# Interface mutations in a nanobody designed against a DUF1795 protein

The target was the DUF1795 domain-containing protein of *Saccharophagus degradans*.

Target sequence: MLRLLGLCIFIAFSPLCWGEPIALADGLMLDAEVAQKHKLTIKMEKVDTFGGLETLVGRVNGRLAYFVSAVPIDQPARKSVLWQRLSAELKRNSDQKRYTLLREGTVASEHAFDVEYKVVDYTQAGTRKIQIYYLLDASKSSYWVTATTVVVPELHATLARTNLLVSLLRPASP

Starting nanobody, numbered sequentially along the chain: DVQLQESGGGLVQAGGSLRLSCAASGSIDDIFVMGWWRQAPGKEREFVARILNTGSIKLADSVKGRFTISIDSAENTLALQMNRLKPEDTAVYYCFAYVGLDYWGQGTQVTVSS

Modelled complex:
Amino acid sequence: MLRLLGLCIFIAFSPLCWGEPIALADGLMLDAEVAQKHKLTIKMEKVDTFGGLETLVGRVNGRLAYFVSAVPIDQPARKSVLWQRLSAELKRNSDQKRYTLLREGTVASEHAFDVEYKVVDYTQAGTRKIQIYYLLDASKSSYWVTATTVVVPELHATLARTNLLVSLLRPASP
Amino acid sequence: DVQLQESGGGLVQAGGSLRLSCAASGSIDDIFVMGWWRQAPGKEREFVARILNTGSIKLADSVKGRFTISIDSAENTLALQMNRLKPEDTAVYYCFAYVGLDYWGQGTQVTVSS
């Protein structure tokens, strides 16, 4: 049967017409077609960072550019407490017991999230890390999202891409 | 500060069982992710199991039905129960924790003889 007003012609269609959503965490999704429309080249890959979480790998011109992962937050978000805990952990566990706050701001979500972020620069075990931390907060769900940039000289371009990616994240169901 | 101390590794016959434990120095309820990775000689580190602070569990396909991961909040420990062990389970097992940064234990050797 053809659907004349449907989204797709119904002939053995399945994920090809809809694009499979990418599950970044329990209840947090990214529509692959929407990401592609915005020229984000991303794929879920296994990496041994982020505590063994599912990780999105972002590429630019075929080159590895950034990693993104997310964790659900099990509480009404106390954003100041979460930021204070991050600051304490970075100071305690970085070389020289310090880090640099490079930038902070907000992201205008395409969905119902309040999004704050901080970009930090620190060294751990001799390795320099530029981390972008996001708090995604909505009335019934919150997420801690972390992005790691691979290309430090292009930080502004990478931050723009990770902010765009985060702006497109949505709840898995209304 | 999160410090991780593994225990429970050792030598066991194929088909046997071991229980690994990981003691955490901070409150385990404040940790976003805890879990286990393993590394066999000459191989890359491989995911085994993790549990989120929400209680959500994920196991690698190679260990489903044989391994169980759990948290004991009263003892502030993460456990990995390993049943029906096979020689291919031989590896160093690492406890890990994620609180915005990665923390790794020192590892504990598990050796499964045939």

All structures and effects were computed, not measured, with each outcome drawn from a comparison of predicted interfaces.

## CDR3 against the target's Gly51 loop and Glu89 helix

The first variant carried Phe96Met, at a CDR3 position where the ring rested on target Gly51. It was predicted to impair binding severely, and the starting design was retained. The nanobody could no longer be placed reliably on the target, so there were no contacts from which to explain the loss.

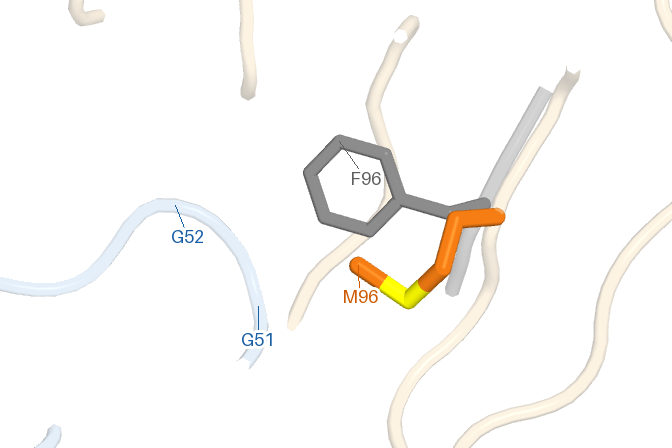
Phe96Met beside target Gly51 and Gly52, with the old side chain in gray, the new one in orange and target residues in blue. Dashes in these pictures mark polar contacts in a single prediction; a bond that most other predictions lack is treated as absent in the text.

Val99Asn replaced a CDR3 valine that lay against Glu89 in a target helix. Predicted binding improved, making this the best design so far. Asn99 kept that contact and added a hydrogen bond to Glu89, while binder Asp102 gained a salt bridge with target Lys129. An amide may suit the neighboring carboxylate better than a nonpolar group does.

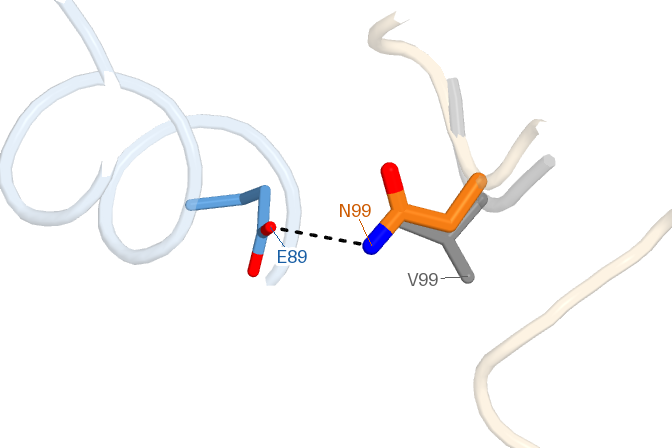
Val99Asn shown with target Glu89.

Gly100Ile added a side chain where CDR3 had offered only a backbone hydrogen bond to target Tyr133. The mutation was predicted to impair binding and was dropped. Ile100 touched target Arg85, Leu86, Tyr133 and Trp144, but the backbone bond disappeared, as did the packing of binder Asn99 on target Glu89. The β-branched residue may have filled the space at the cost of a favorable backbone position.

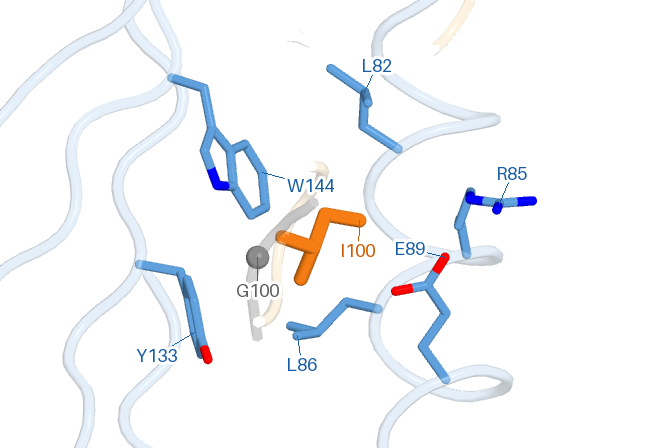
Gly100Ile among target Leu82, Arg85, Leu86, Glu89, Tyr133 and Trp144.

Gly100Phe + Tyr103Phe changed the same glycine along with a CDR3 tyrosine that hydrogen-bonded to target Glu89 and Asn93. Together they were predicted to improve binding, and both were carried forward. Phe100 nestled against target Leu82, Arg85, Leu86, Glu89 and Trp144 while preserving the backbone bond to Tyr133. Phe103 stayed on target Asn93, although the tyrosine's hydrogen bonds and that of binder Asn99 were lost. New aromatic packing plausibly outweighed these losses, but this variant did not separate the mutations.

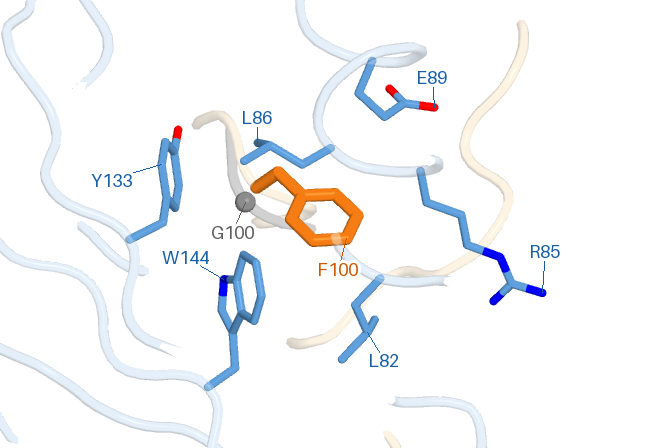
Gly100Phe among target Leu82, Arg85, Leu86, Glu89, Tyr133 and Trp144.

Phe96Leu exchanged the ring on target Gly51 for a branched aliphatic group. Predicted binding was essentially unchanged, and Phe96 stayed. Leu96 also lay against Gly51, suggesting that this contact did not require a ring. Why methionine had fared so differently in the starting background was not evident.

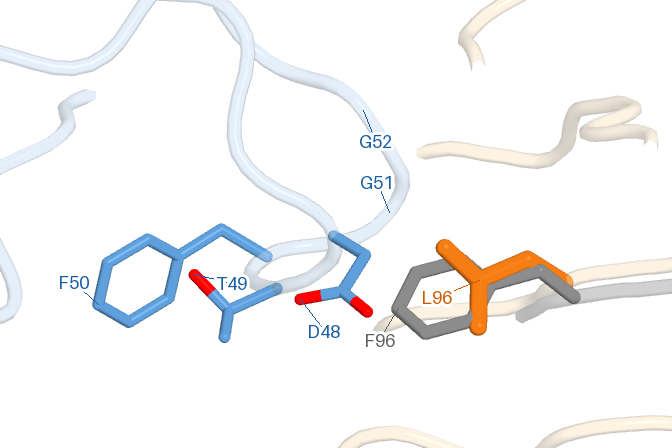
Phe96Leu beside the target loop from Asp48 to Gly52.

## CDR3 against the target's strands

Tyr98Trp enlarged a CDR3 residue that touched target Phe50 and hydrogen-bonded to Thr146 on a target strand. The variant was predicted to improve binding and became the best design so far. Trp98 gave up the hydrogen bond but packed against target Phe50, Val71 and Thr146, and binder Phe100 gained packing on target Tyr133. The broader indole probably covered this largely nonpolar patch more fully.

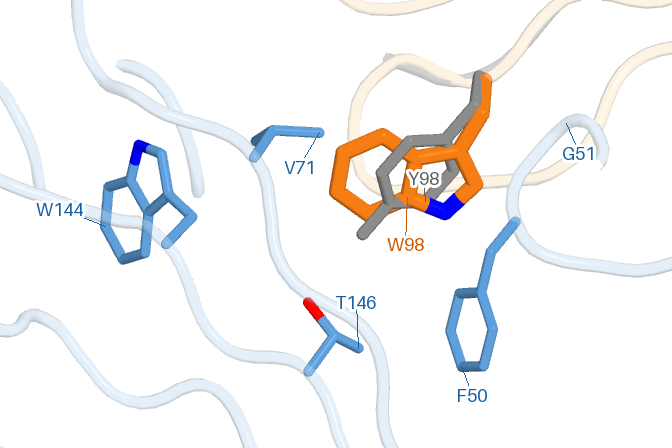
Tyr98Trp with target Phe50, Gly51, Val71, Trp144 and Thr146.

Phe100Tyr added a hydroxyl to the ring lying among target Leu86, Glu89, Tyr133 and Trp144. It had no appreciable predicted effect on binding and was not adopted. Tyr100 kept the backbone bond and most of the packing, now leaning on target Arg85 in place of Tyr133. The site appeared to accept either ring, with no evident partner for the hydroxyl.

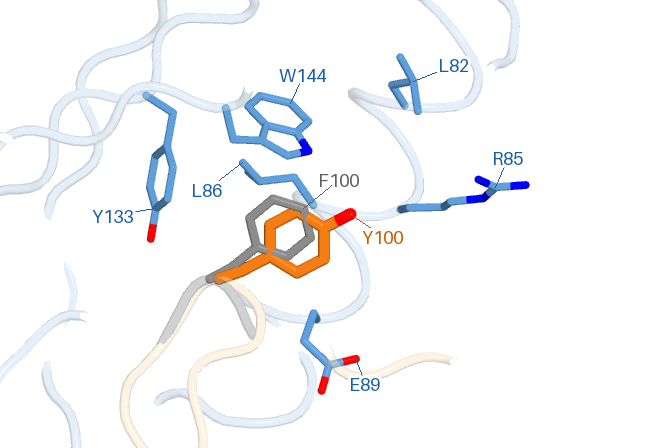
Phe100Tyr among target Leu82, Arg85, Leu86, Glu89, Tyr133 and Trp144.

Phe100Gly removed the ring from the same cluster of target residues. This reversion was predicted to impair binding, so Phe100 remained. Gly100 still made the backbone bond to target Tyr133 but supplied none of the packing. Because only this position changed, the result supported a contribution from the phenyl ring itself.

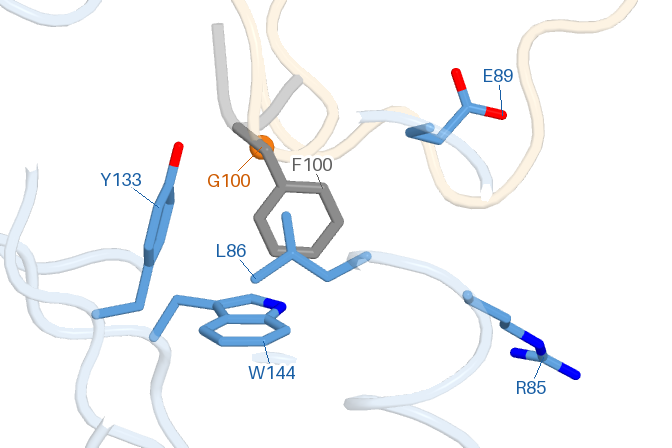
Phe100Gly with target Arg85, Leu86, Glu89, Tyr133 and Trp144.

## CDR3 together with CDR2 and CDR1

Asn53Met + Phe103Met altered a CDR2 residue that grazed target Asp74 and the ring resting on target Asn93. The pair was predicted to impair binding and was discarded. Met53 remained at the margin of Asp74, Met103 hardly reached Asn93, and binder Val2 lost its backbone hydrogen bond to Asn93. Looser contact with the helix was a plausible cause, although a cost from Met53 could not be excluded.

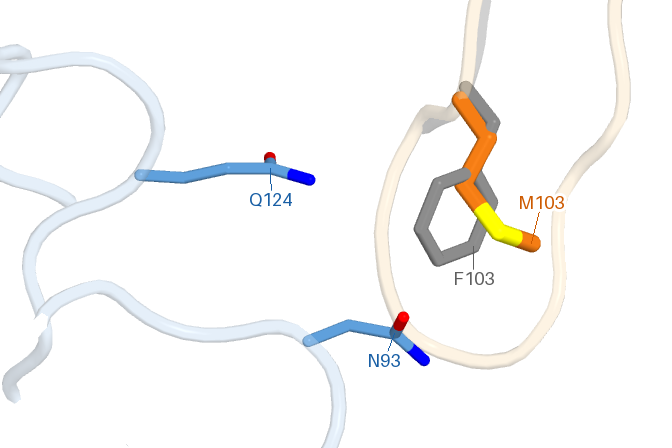
Phe103Met beside target Asn93 and Gln124.

Asp30Ser + Trp98Tyr changed a CDR1 residue with no stable target contact and the tryptophan spanning target Phe50, Val71 and Thr146. Predicted binding was impaired, and neither mutation was kept. Ser30 made a backbone hydrogen bond to target Arg85, while Tyr98 recovered the bond to Thr146 but did not pack on Val71. Binder Lys58 also came near the like-charged target Lys46. The loss agreed with the earlier preference for tryptophan, though the serine's share was unknown.

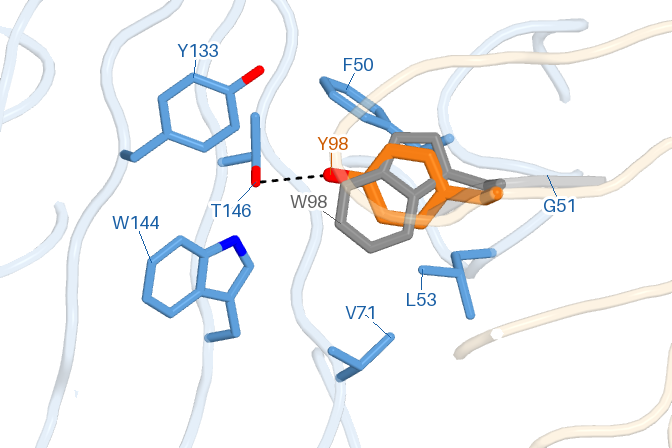
Trp98Tyr with target residues including Phe50, Val71, Trp144 and Thr146.

## CDR3 near target Thr49, Gln124 and the helix

Asp102Ala removed a CDR3 carboxylate that hydrogen-bonded to target Thr49 and the backbone of Phe50. Binding was predicted to stay about the same, and Asp102 was retained. Ala102 kept only the backbone bond to target Gln124, while nearby binder contacts shifted around target Gly51 and Gly52. The side-chain bonds may have yielded little net benefit, since a carboxylate must shed water to form them.

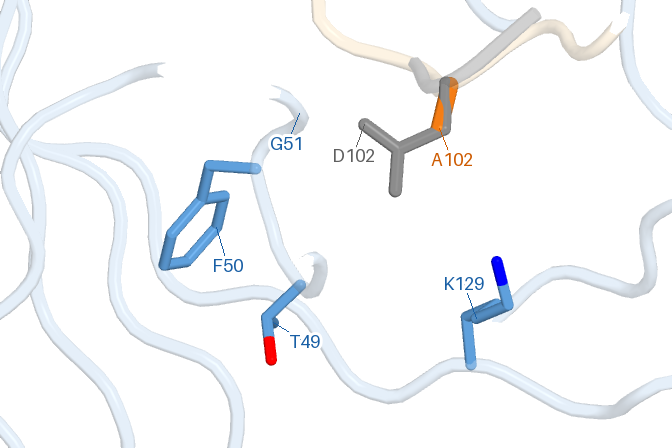
Asp102Ala with target Thr49, Phe50, Gly51 and Lys129.

Leu101Ile + Phe103Tyr changed a CDR3 leucine lodged among target Glu89, Leu90, Asn93, Tyr122 and Gln124, as well as the ring on Asn93. This variant was predicted to impair binding and was set aside. Tyr103 regained hydrogen bonds to Glu89 and Asn93, but Ile101 packed only against Asn93 and Tyr122. Branching closer to the backbone probably fitted this site less well, although the mutation was not tested alone.

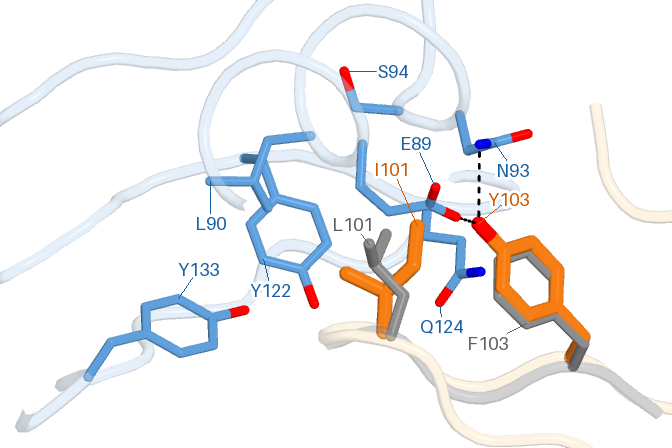
Leu101Ile + Phe103Tyr with target residues including Glu89, Leu90, Asn93, Tyr122 and Gln124.

Asn99Arg introduced a positive charge where the asparagine by now only brushed target Glu89. The prediction was for impaired binding, so Asn99 stayed. Arg99 formed a salt bridge with Glu89 but also approached target Arg92. Repulsion from that neighbor, perhaps with the cost of ordering a long side chain, may have outweighed the attraction.

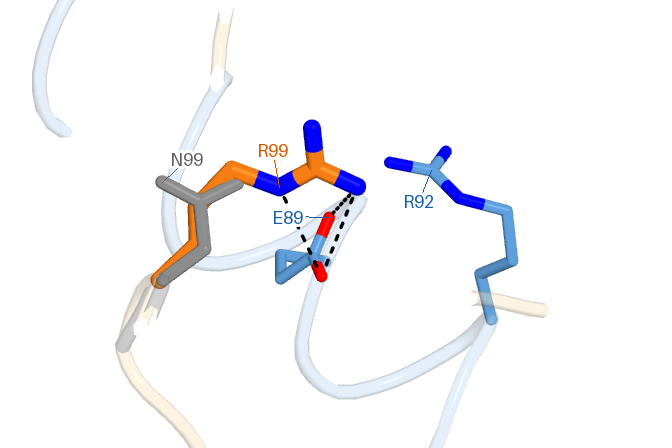
Asn99Arg beside target Glu89 and Arg92.

## CDR1 and the two ends of CDR3

Phe32Met + Phe96Thr replaced a CDR1 ring on target Val71 and Trp144 and the CDR3 ring that now lay along target Thr49, Phe50 and Gly51. The combination was predicted to improve binding and became the best design so far. Met32 kept both partners, whereas Thr96 made only glancing contact with Gly51. Binder Asp102 gained a hydrogen bond to the Gly51 backbone, and CDR2 residues Leu52 and Asn53 settled on target Val71 and Asp74, respectively, although binder Trp98 lost its packing on Val71. Less bulk may have let the loops reseat, but neither mutation could be credited individually.

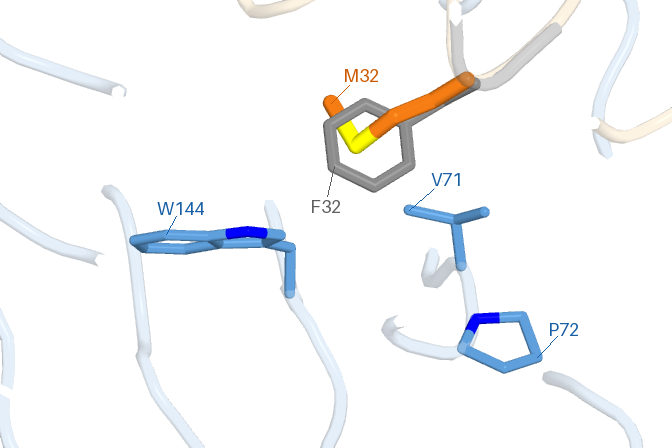
Phe32Met with target Val71, Pro72 and Trp144.

Met34Thr shortened a CDR1 residue that scarcely reached target Gly51. The mutation was predicted to be neutral for binding and was not carried forward. Thr34 had no persistent target contact, consistent with a position that contributed little directly to the interface.

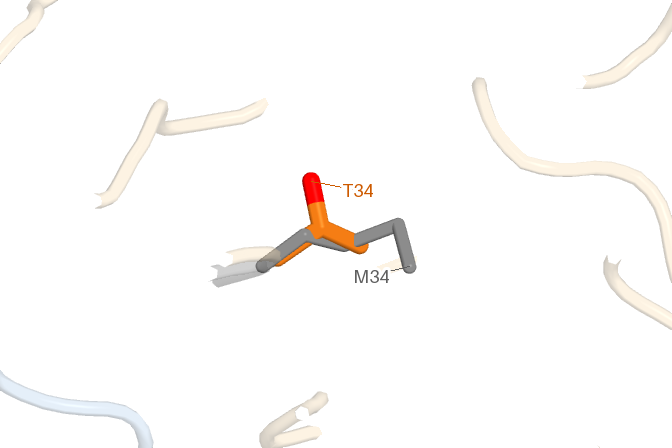
Met34Thr, with no target residue near enough to be drawn.

Asp102Glu + Phe103Tyr lengthened the acid bonded to target Thr49 and the backbone of Phe50 and Gly51, and added a hydroxyl to the ring on target Asn93. Predicted binding showed little change, and the pair was not adopted. Glu102 lost those hydrogen bonds but kept its packing on Thr49 and its backbone bond to target Gln124. Tyr103 again bonded to target Glu89 and Asn93. The changes may have offset each other, or each may have mattered little.

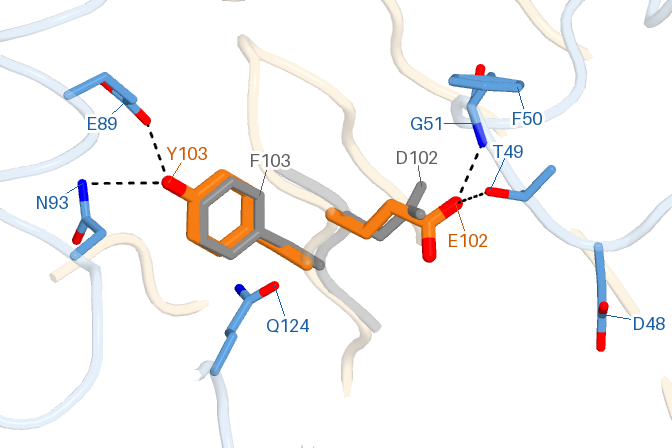
Asp102Glu + Phe103Tyr with target Asp48 to Gly51, Glu89, Asn93 and Gln124.

## The interface as a whole

The best design overall carried Phe32Met + Phe96Thr + Tyr98Trp + Val99Asn + Gly100Phe + Tyr103Phe. Together these mutations were predicted to improve binding greatly over the starting nanobody, and the interface was modelled with confidence.

Final sequence: DVQLQESGGGLVQAGGSLRLSCAASGSIDDIMVMGWWRQAPGKEREFVARILNTGSIKLADSVKGRFTISIDSAENTLALQMNRLKPEDTAVYYCTAWNFLDFWGQGTQVTVSS

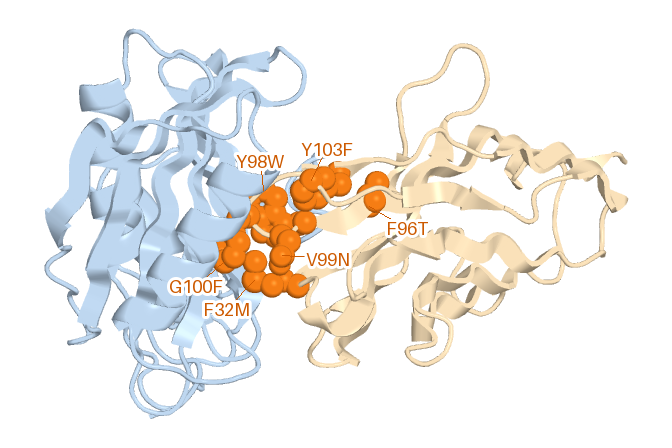
The final complex, with the target in pale blue, the binder in pale orange and side chains that differ from the start as orange spheres.

The predictions favored a binder built around large nonpolar side chains in CDR3. Tryptophan was preferred at position 98, against target Phe50 and Thr146. Position 100 suited phenylalanine or tyrosine, which packed between the target helix and Trp144 while preserving the backbone bond to Tyr133. Leucine at 101 spanned target Leu90 and Tyr122, though the evidence for it came from a paired mutation.

Around this core, the predictions favored a small polar residue, asparagine, at binder position 99 and were consistent with an aromatic ring at 103 against target Asn93. Binder Met32 and Thr96 were favored as a pair, whereas positions 34 and 102 tolerated the substitutions tried.

The predictions argued against glycine or isoleucine at binder position 100, arginine at 99 near target Arg92, methionine at 96 in the starting background and, less certainly, isoleucine at 101. On this surface, well-fitted packing that preserved backbone hydrogen bonds was generally a better guide than an added salt bridge or side-chain hydrogen bond.